Substitutions in a nanobody against a carrier domain-containing protein

The target is a carrier domain-containing protein from Pseudomonadota.

Target sequence, possibly one domain of the protein: MEPSVHAVQTLDSETLNRWILVYLATIIGEPTDSLDASDLLSEYDLDSIDAVTMAIELQNTFKLRVHPETFMRRTESVYDVVARLV

Starting nanobody, numbered sequentially along the chain: DVQLVESGGGLVQPGGSLRLSCAASGRTSSIFTMGWFRQAPGKAREFVVAIKRNGNTADAVSLEGRFTISRDNAKNTVYLQINSLRPEDTAVYYCASVSIKRRTIPTSPEEYAYWGQGTLVTVSS

Computed backbone of the complex, before any changes:
């Protein structure tokens, strides 16, 4: 009999959207609530170091596989990225 | 995309004050940094002052704090208060906005994607 040693944690789009918006808000120095997940990533001043760092932090935080180039896709929004991860 | 319309320019006496307005329309939810530039006859366009959506500002040090920017986010409008006007302040004043969301306030005209048509301020006795 295996003990039930894990808490079921449903990773959902809302949690990922919020995490990413908080990260972006920190980079640009604006309140998170002023950001819109439908805006394209190309609207943010993300350099390659920021984008790779963000992907690593997302991967470590949620124990997901996150490609280093995830946040470099200029034609995607936060919603688009999250849709691929869930 | 974004349209900017300035108003409030005119003729003023030295030592006077003037308030300029710039109303943004179109895709305004993505506008984070707005500012003012000016161009005197025969001179390059120069940075005056700008404001982020969070209220943080940067101004040209050479203008000695005589230029104050404020912002009404609900109206998508910025205001430029010009005090202690001098003849060398005579210029066309342009409203501008940045297309990229960033931490810093850029001071180079090349960083601003959207521009108004300008409003003339003339300071003469």
């Amino acid at each position: 009999m295996e003990p039930s040693v894990h808490a079921v944690q449903t990773l959902d789009s809302e949690t990922l959207n919020r995490w990413i918006l908080v990260y972006l808000a920190t980079i640009i120095g604006e309140p998170t609530d002023s950001l819109d997940a439908s805006d394209l990533l190309s609207e943010y001043d993300l350099d390659s170091i920021d984008a790779v760092t963000m992907a690593i932090e997302l991967q470590n935080t949620f124990k997901l596989r996150v490609h280093p180039e995830t946040f470099m896709r200029r034609t995607e929004s936060v919603y688009d990225v999250v849709a691929r991860l869930v | 995309d974004v349209q900017l319309v300035e108003s409030g320019g005119g003729l003023v006496q030295p030592g006077g004050s003037l308030r300029l307005s710039c109303a943004a329309s179109g895709r305004t939810s993505s506008i984070f940094t707005m500012g003012w530039f000016r161009q005197a006859p025969g001179k390059a366009r120069e940075f005056v002052v700008a404001i982020k959506r969070n209220g943080n500002t940067a101004d040209a040090v050479s203008l000695e704090g005589r230029f104050t920017i404020s912002r009404d986010n609900a109206k998508n409008t910025v205001y430029l208060q010009i005090n202690s006007l001098r003849p060398e302040d005579t210029a066309v004043y342009y409203c501008a906005s940045v297309s990229i969301k960033r931490r810093t306030i850029p001071t180079s005209p090349e960083e601003y994607a959207y521009w108004g048509q300008g409003t003339l301020v003339t300071v003469s006795s």

All structures and binding outcomes here are computer predictions, not measurements.

Round 1 tests I31V+R102K. Binder Ile31, in CDR1, has no stable contact, while Arg102, in CDR3, rests against target Asp45 and forms a salt bridge with it. With the pair installed, the nanobody is predicted to be an inferior binder, so the starting design remains the parent. Val31 also lacks a stable contact, and Lys102 touches Asp45 without the salt bridge. That loss may matter, though the two substitutions are not tested separately.

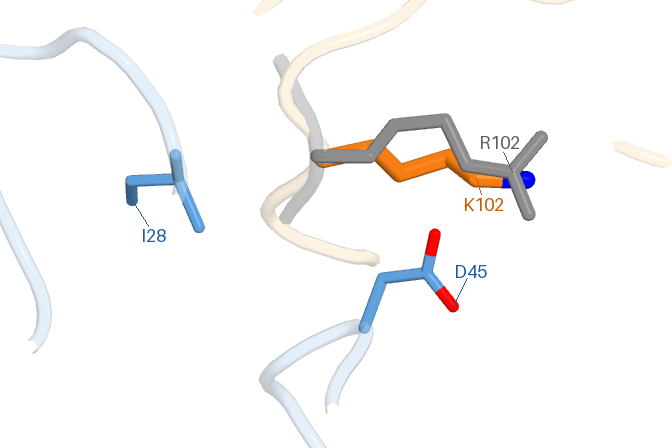
R102K beside target Ile28 and Asp45, with the old side chain gray, the new one orange and target residues blue. Here and below, any dashes link polar atoms that lie close in one sampled model; a bond that most other predictions lack is treated as absent in the text.

Round 2 makes S30E+F32W in CDR1. Binder Ser30 grazes target Glu43, and Phe32 lies against target Glu30, Ser34 and Leu35. According to the prediction, this variant binds far worse than the parent, and it is dropped. It cannot be placed reliably on the target. A new carboxylate near Glu43 could be repelled, and tryptophan may be too bulky for the space phenylalanine occupies.

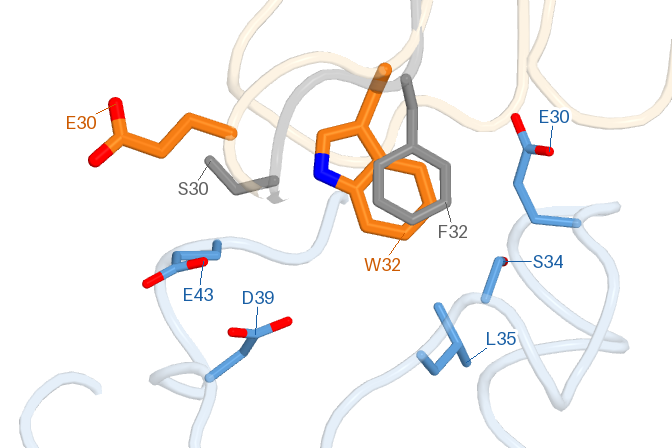
S30E+F32W with target Glu30, Ser34, Leu35, Asp39 and Glu43.

Round 3 tries R53V+R102N. Binder Arg53, in CDR2, only brushes target Glu30 and Ser34, while Arg102 has its salt bridge to target Asp45. Note: the pair is expected to strengthen the complex, and the variant becomes the parent. Val53 sits against target Glu30 and Pro31, and its backbone hydrogen-bonds to Glu30. Asn102 makes little contact, but binder Arg103 gains backbone hydrogen bonds with Asp45. Losses include the salt bridge from binder Lys52 to Glu30. A compact valine plausibly fits this target loop better than a long arginine, although neither substitution is isolated.

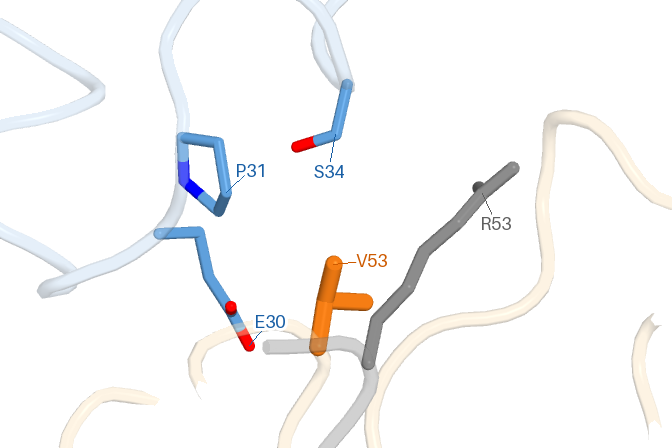
R53V with target Glu30, Pro31 and Ser34.

Round 4 introduces R27H+R103E. In this parent, binder Arg27 in CDR1 has no persistent contact. Arg103 leans on target Ile28, shares backbone hydrogen bonds with Asp45, and forms salt bridges with Asp45 and Asp50. With these substitutions, the nanobody is modelled as a far inferior binder, and the parent stays. No dependable binding orientation emerges. Reversing the charge beside two target aspartates is the likeliest cause, though His27 may contribute.

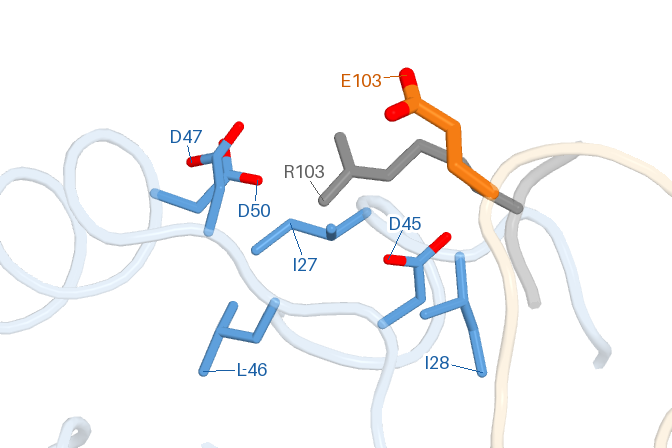
R103E laid onto the parent's pose, near target Ile28, Asp45, Asp47 and Asp50.

Round 5 makes R103N alone, replacing the same arginine that meets target Ile28, Asp45 and Asp50. The prediction has this variant binding worse than the parent, and it is set aside. Asn103 keeps the Ile28 contact but loses the salt bridges and the hydrogen bonds with Asp45. New contacts elsewhere, including binder Arg27 to target Glu43 and binder Ser29 to target Asp39, do not compensate. Position 103 appears to need arginine's reach, its charge, or both.

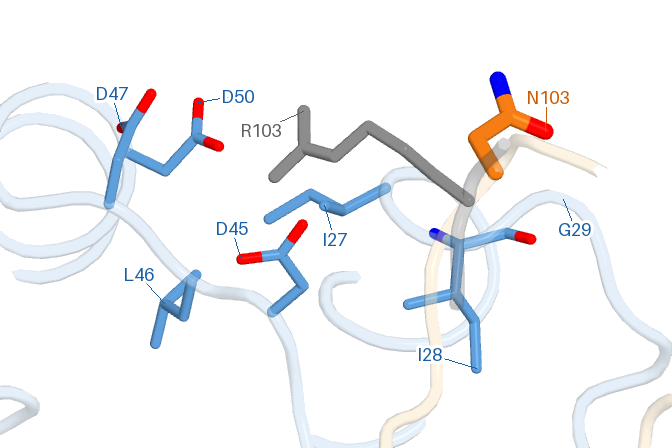
R103N with target Ile27, Ile28, Asp45 and Asp50.

Round 6 tests F32L+I100L. Binder Phe32 covers target Glu30, Ser34 and Leu35, and Ile100, in CDR3, lies along target Glu43 and Asp45. Note: the two leucines are expected to strengthen the complex, and both are carried forward. Leu32 gives up Leu35, while Leu100 adds target Tyr44. The links from binder Arg27 to Glu43 and from binder Ser29 to target Asp39 appear here too. Leucine branches farther from the backbone than isoleucine, which may help it reach the tyrosine, but the gain belongs to the pair.

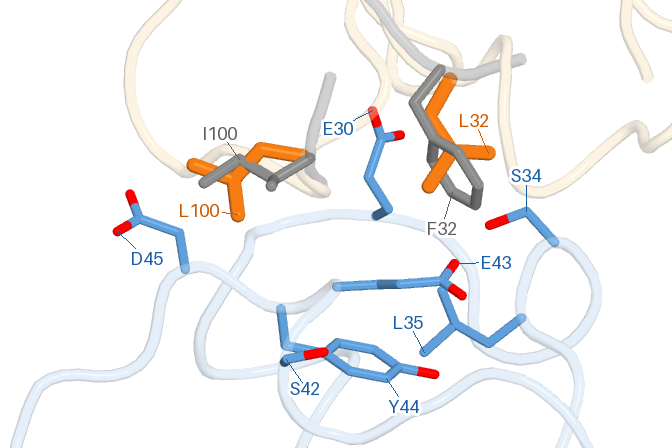
F32L+I100L with target Glu30, Ser34, Leu35, Glu43, Tyr44 and Asp45.

Round 7 makes L32T+L100E. Binder Leu32 touches target Glu30 and Ser34, and Leu100 spans target Glu43, Tyr44 and Asp45. With both installed, the nanobody is predicted to be a much poorer binder, so the leucines stay. Its position on the target is uncertain. Both substitutions reduce nonpolar surface, and Glu100 would bring negative charge between two acidic target residues, a probable source of repulsion.

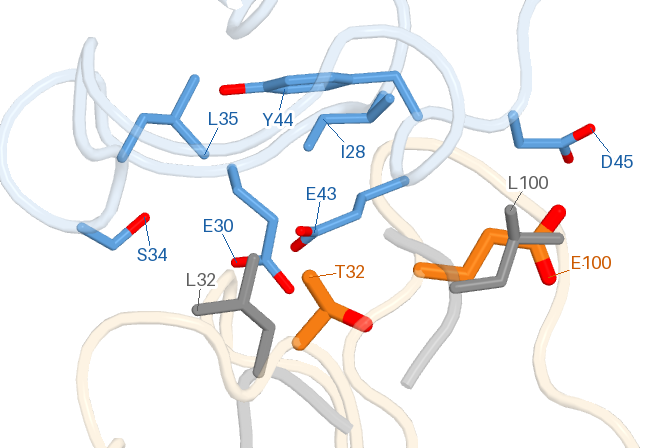
L32T+L100E laid onto the parent's pose, with target Glu30, Ser34, Glu43, Tyr44 and Asp45.

Round 8 tries L32I+N102I. Binder Leu32 rests on target Glu30 and Ser34, while Asn102 just reaches target Ile28 and Asp45. According to the prediction, the variant binds far worse than the parent, and it is discarded. Ile102 contacts Asp45, but Ile32 loses Ser34. Binder Val53 also loses its packing and hydrogen bond with Glu30, which engages binder Lys52 and Asn54 more instead. Branching near the backbone at position 32 may disturb the neighboring CDR2 contacts, though Ile102 could add its own cost.

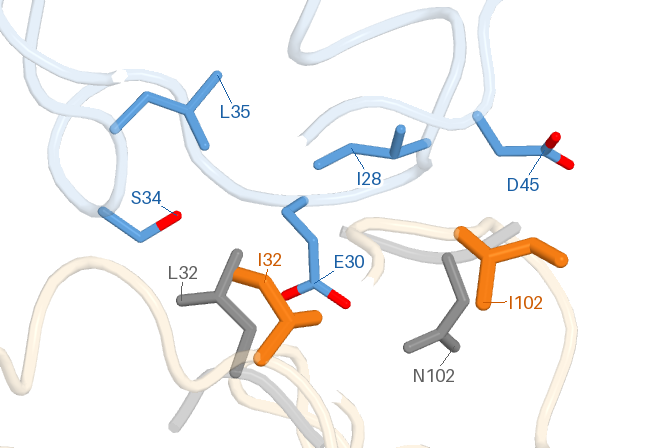
L32I+N102I with target Ile28, Glu30, Ser34, Leu35 and Asp45.

Round 9 introduces L32Y+L100D, replacing the leucine on target Glu30 and Ser34 and the leucine on target Glu43, Tyr44 and Asp45. Note: this pair is expected to weaken the complex greatly, and the parent is kept. The modelled placement is too uncertain to give contacts. Asp100, like glutamate before it, would face an acidic stretch with little nonpolar surface to offer. Any effect of Tyr32 cannot be separated from that.

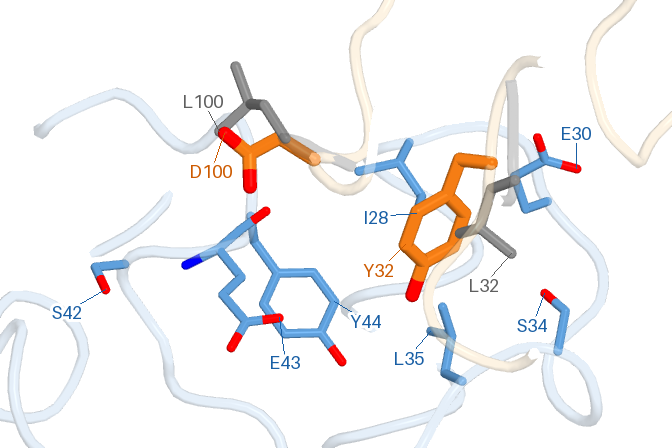
L32Y+L100D laid onto the parent's pose, with target Glu30, Ser34, Leu35, Glu43 and Tyr44.

Round 10 makes N102R, restoring the starting residue where asparagine only skims target Ile28 and Asp45. With arginine back, the nanobody is predicted to be a superior binder and becomes the parent. Arg102 lies against Asp45, though without its original salt bridge. Binder Arg103 regains a hydrogen bond to the backbone of target Thr26, while some packing on target Ile27 and Leu35 is lost. A long cationic side chain probably suits this acidic surface. The result also suggests that R53V drove the gain in round 3.

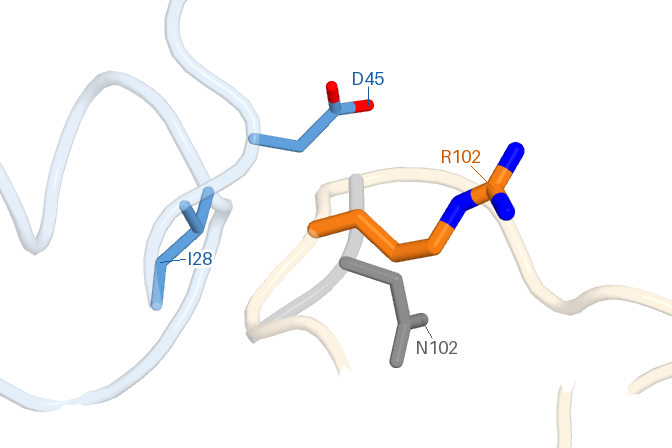
N102R with target Ile28 and Asp45.

Round 11 tests K52N+V53I in CDR2. Binder Lys52 hydrogen-bonds to the backbone of target Ile28 and lies against target Glu30. Val53 contacts target Glu30 and Pro31, with a backbone hydrogen bond to the former. The prediction puts binding far below the parent's, and neither substitution is kept. No trustworthy arrangement of the complex is found. Asparagine may be too short to reach the Ile28 backbone, and isoleucine may crowd a loop that valine fits.

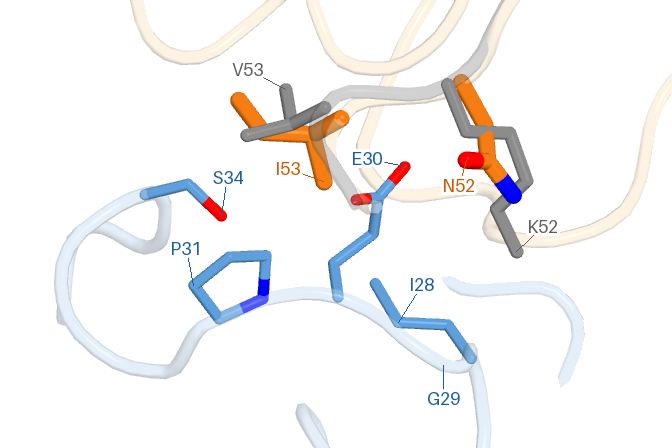
K52N+V53I laid onto the parent's pose, with target Ile28, Gly29, Glu30 and Pro31.

Round 12 makes R102W, replacing the arginine that lies against target Asp45. Note: tryptophan is expected to weaken the complex, so Arg102 stays. Trp102 still touches Asp45, and its neighbors gain some contacts. However, binder Leu100 loses Asp45, and binder Arg103 loses its hydrogen bonds to the backbone of target Thr26 and Ile27. The rigid ring seems to shift CDR3, while also removing a positive charge from an acidic neighborhood.

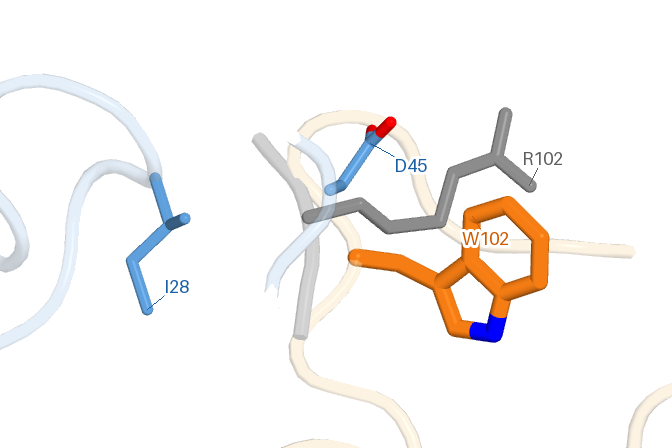
R102W with target Ile28 and Asp45.

Round 13 tries R27Y+S99Y. Binder Arg27 now forms salt bridges with target Asp39 and Glu43, and Ser99, in CDR3, lightly touches Glu43. With both tyrosines installed, the nanobody is computed to be a far inferior binder, and the parent stands. The variant finds no well-defined position on the target. Tyr27 cannot supply the salt bridges, and Tyr99 may not fit where serine does; either could explain the result.

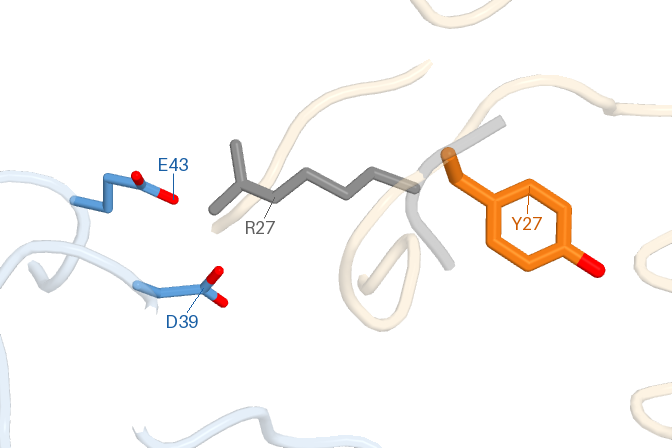
R27Y laid onto the parent's pose, with target Asp39 and Glu43.

Round 14 introduces L32I+S99A. Binder Leu32 meets target Glu30 and Ser34, and Ser99 has only marginal contact with target Glu43. According to the prediction, the variant binds worse than the parent, and it is dropped. Ala99 grazes Glu43 as serine does. Ile32 again loses Ser34, and binder Val53 again loses its hold on Glu30. Seeing the rearrangement of round 8 with a different partner substitution points to isoleucine's shape as the likely cause.

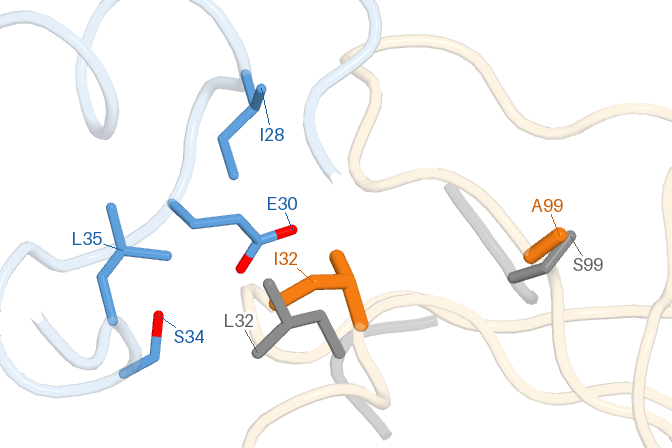
L32I+S99A with target Ile28, Glu30, Ser34 and Leu35.

Round 15 makes S29Y+L32F in CDR1. Binder Ser29 hydrogen-bonds to target Asp39, and Leu32 sits on target Glu30 and Ser34. Note: the pair is expected to weaken the complex greatly, and it is not kept. Tyr29 trades the hydrogen bond for contact with target Asp36. Phe32 adds target Ile28 and Leu35, and binder Arg102 regains its salt bridge to target Asp45. The lost hydrogen bond may matter, but the contacts do not explain so large a decline.

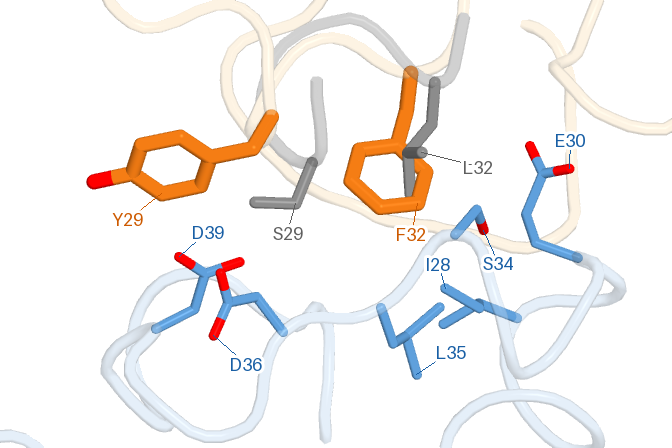
S29Y+L32F with target Ile28, Glu30, Ser34, Leu35, Asp36 and Asp39.

Round 16 tests L100H+R102W. Binder Leu100 lies across target Glu43, Tyr44 and Asp45, and Arg102 also touches Asp45. With these installed, the nanobody is predicted to be a far poorer binder, and the parent is retained. Its contacts cannot be assigned with confidence. Trp102 is already unfavorable alone, and a polar histidine ring at position 100 probably adds to the cost by replacing leucine's packing.

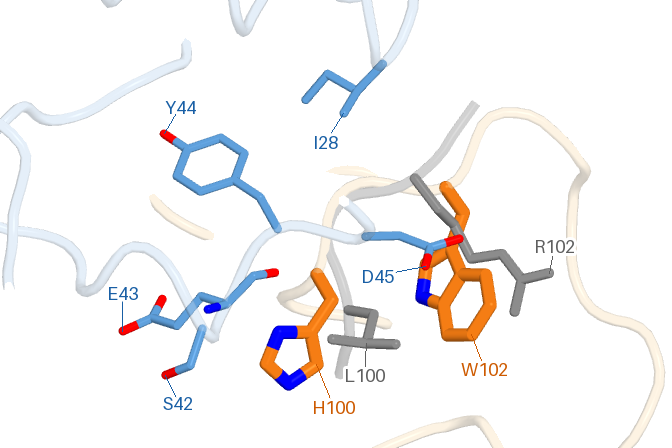
L100H+R102W laid onto the parent's pose, with target Ile28, Glu43, Tyr44 and Asp45.

The best design is the parent from round 10, which differs from the start by F32L+R53V+I100L. It is predicted to bind far better than the starting nanobody, and its interface is modelled with confidence.

Final sequence: DVQLVESGGGLVQPGGSLRLSCAASGRTSSILTMGWFRQAPGKAREFVVAIKVNGNTADAVSLEGRFTISRDNAKNTVYLQINSLRPEDTAVYYCASVSLKRRTIPTSPEEYAYWGQGTLVTVSS

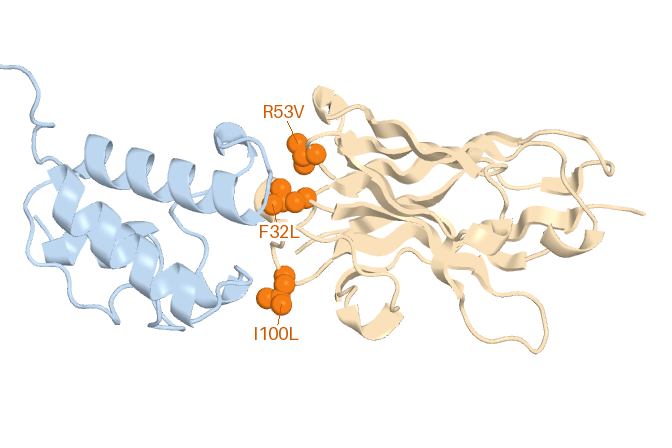
The whole final complex, with the target pale blue, the binder pale orange and the side chains changed by F32L+R53V+I100L as orange spheres.

The predictions favor a binder that meets this acidic target with positive charge and medium-sized nonpolar side chains. In CDR3, that means leucine at 100 against target Glu43, Tyr44 and Asp45, arginine at 102 beside Asp45, and arginine at 103 on target Ile28, reaching the backbone of Thr26 and Ile27. The arginines have the clearest support, since single substitutions test them. Binder Lys101, never varied, forms salt bridges with target Asp39 and Glu43 and pairs its backbone with those of Glu43 and Asp45.

In CDR1, the favored design has Arg27 and Ser29 as polar partners for target Asp39, with Arg27 also reaching Glu43, and Leu32 on target Glu30 and Ser34. In CDR2, Lys52, a compact Val53 and Asn54 hold the target stretch from Ile28 to Pro31, largely through hydrogen bonds involving backbone.

The predictions disfavor asparagine at binder positions 102 and 103, and tryptophan at 102. On the weaker evidence of paired substitutions, they also disfavor acidic residues at 30, 100 and 103, isoleucine or threonine at 32, and new aromatic rings around the interface, even where these add contacts.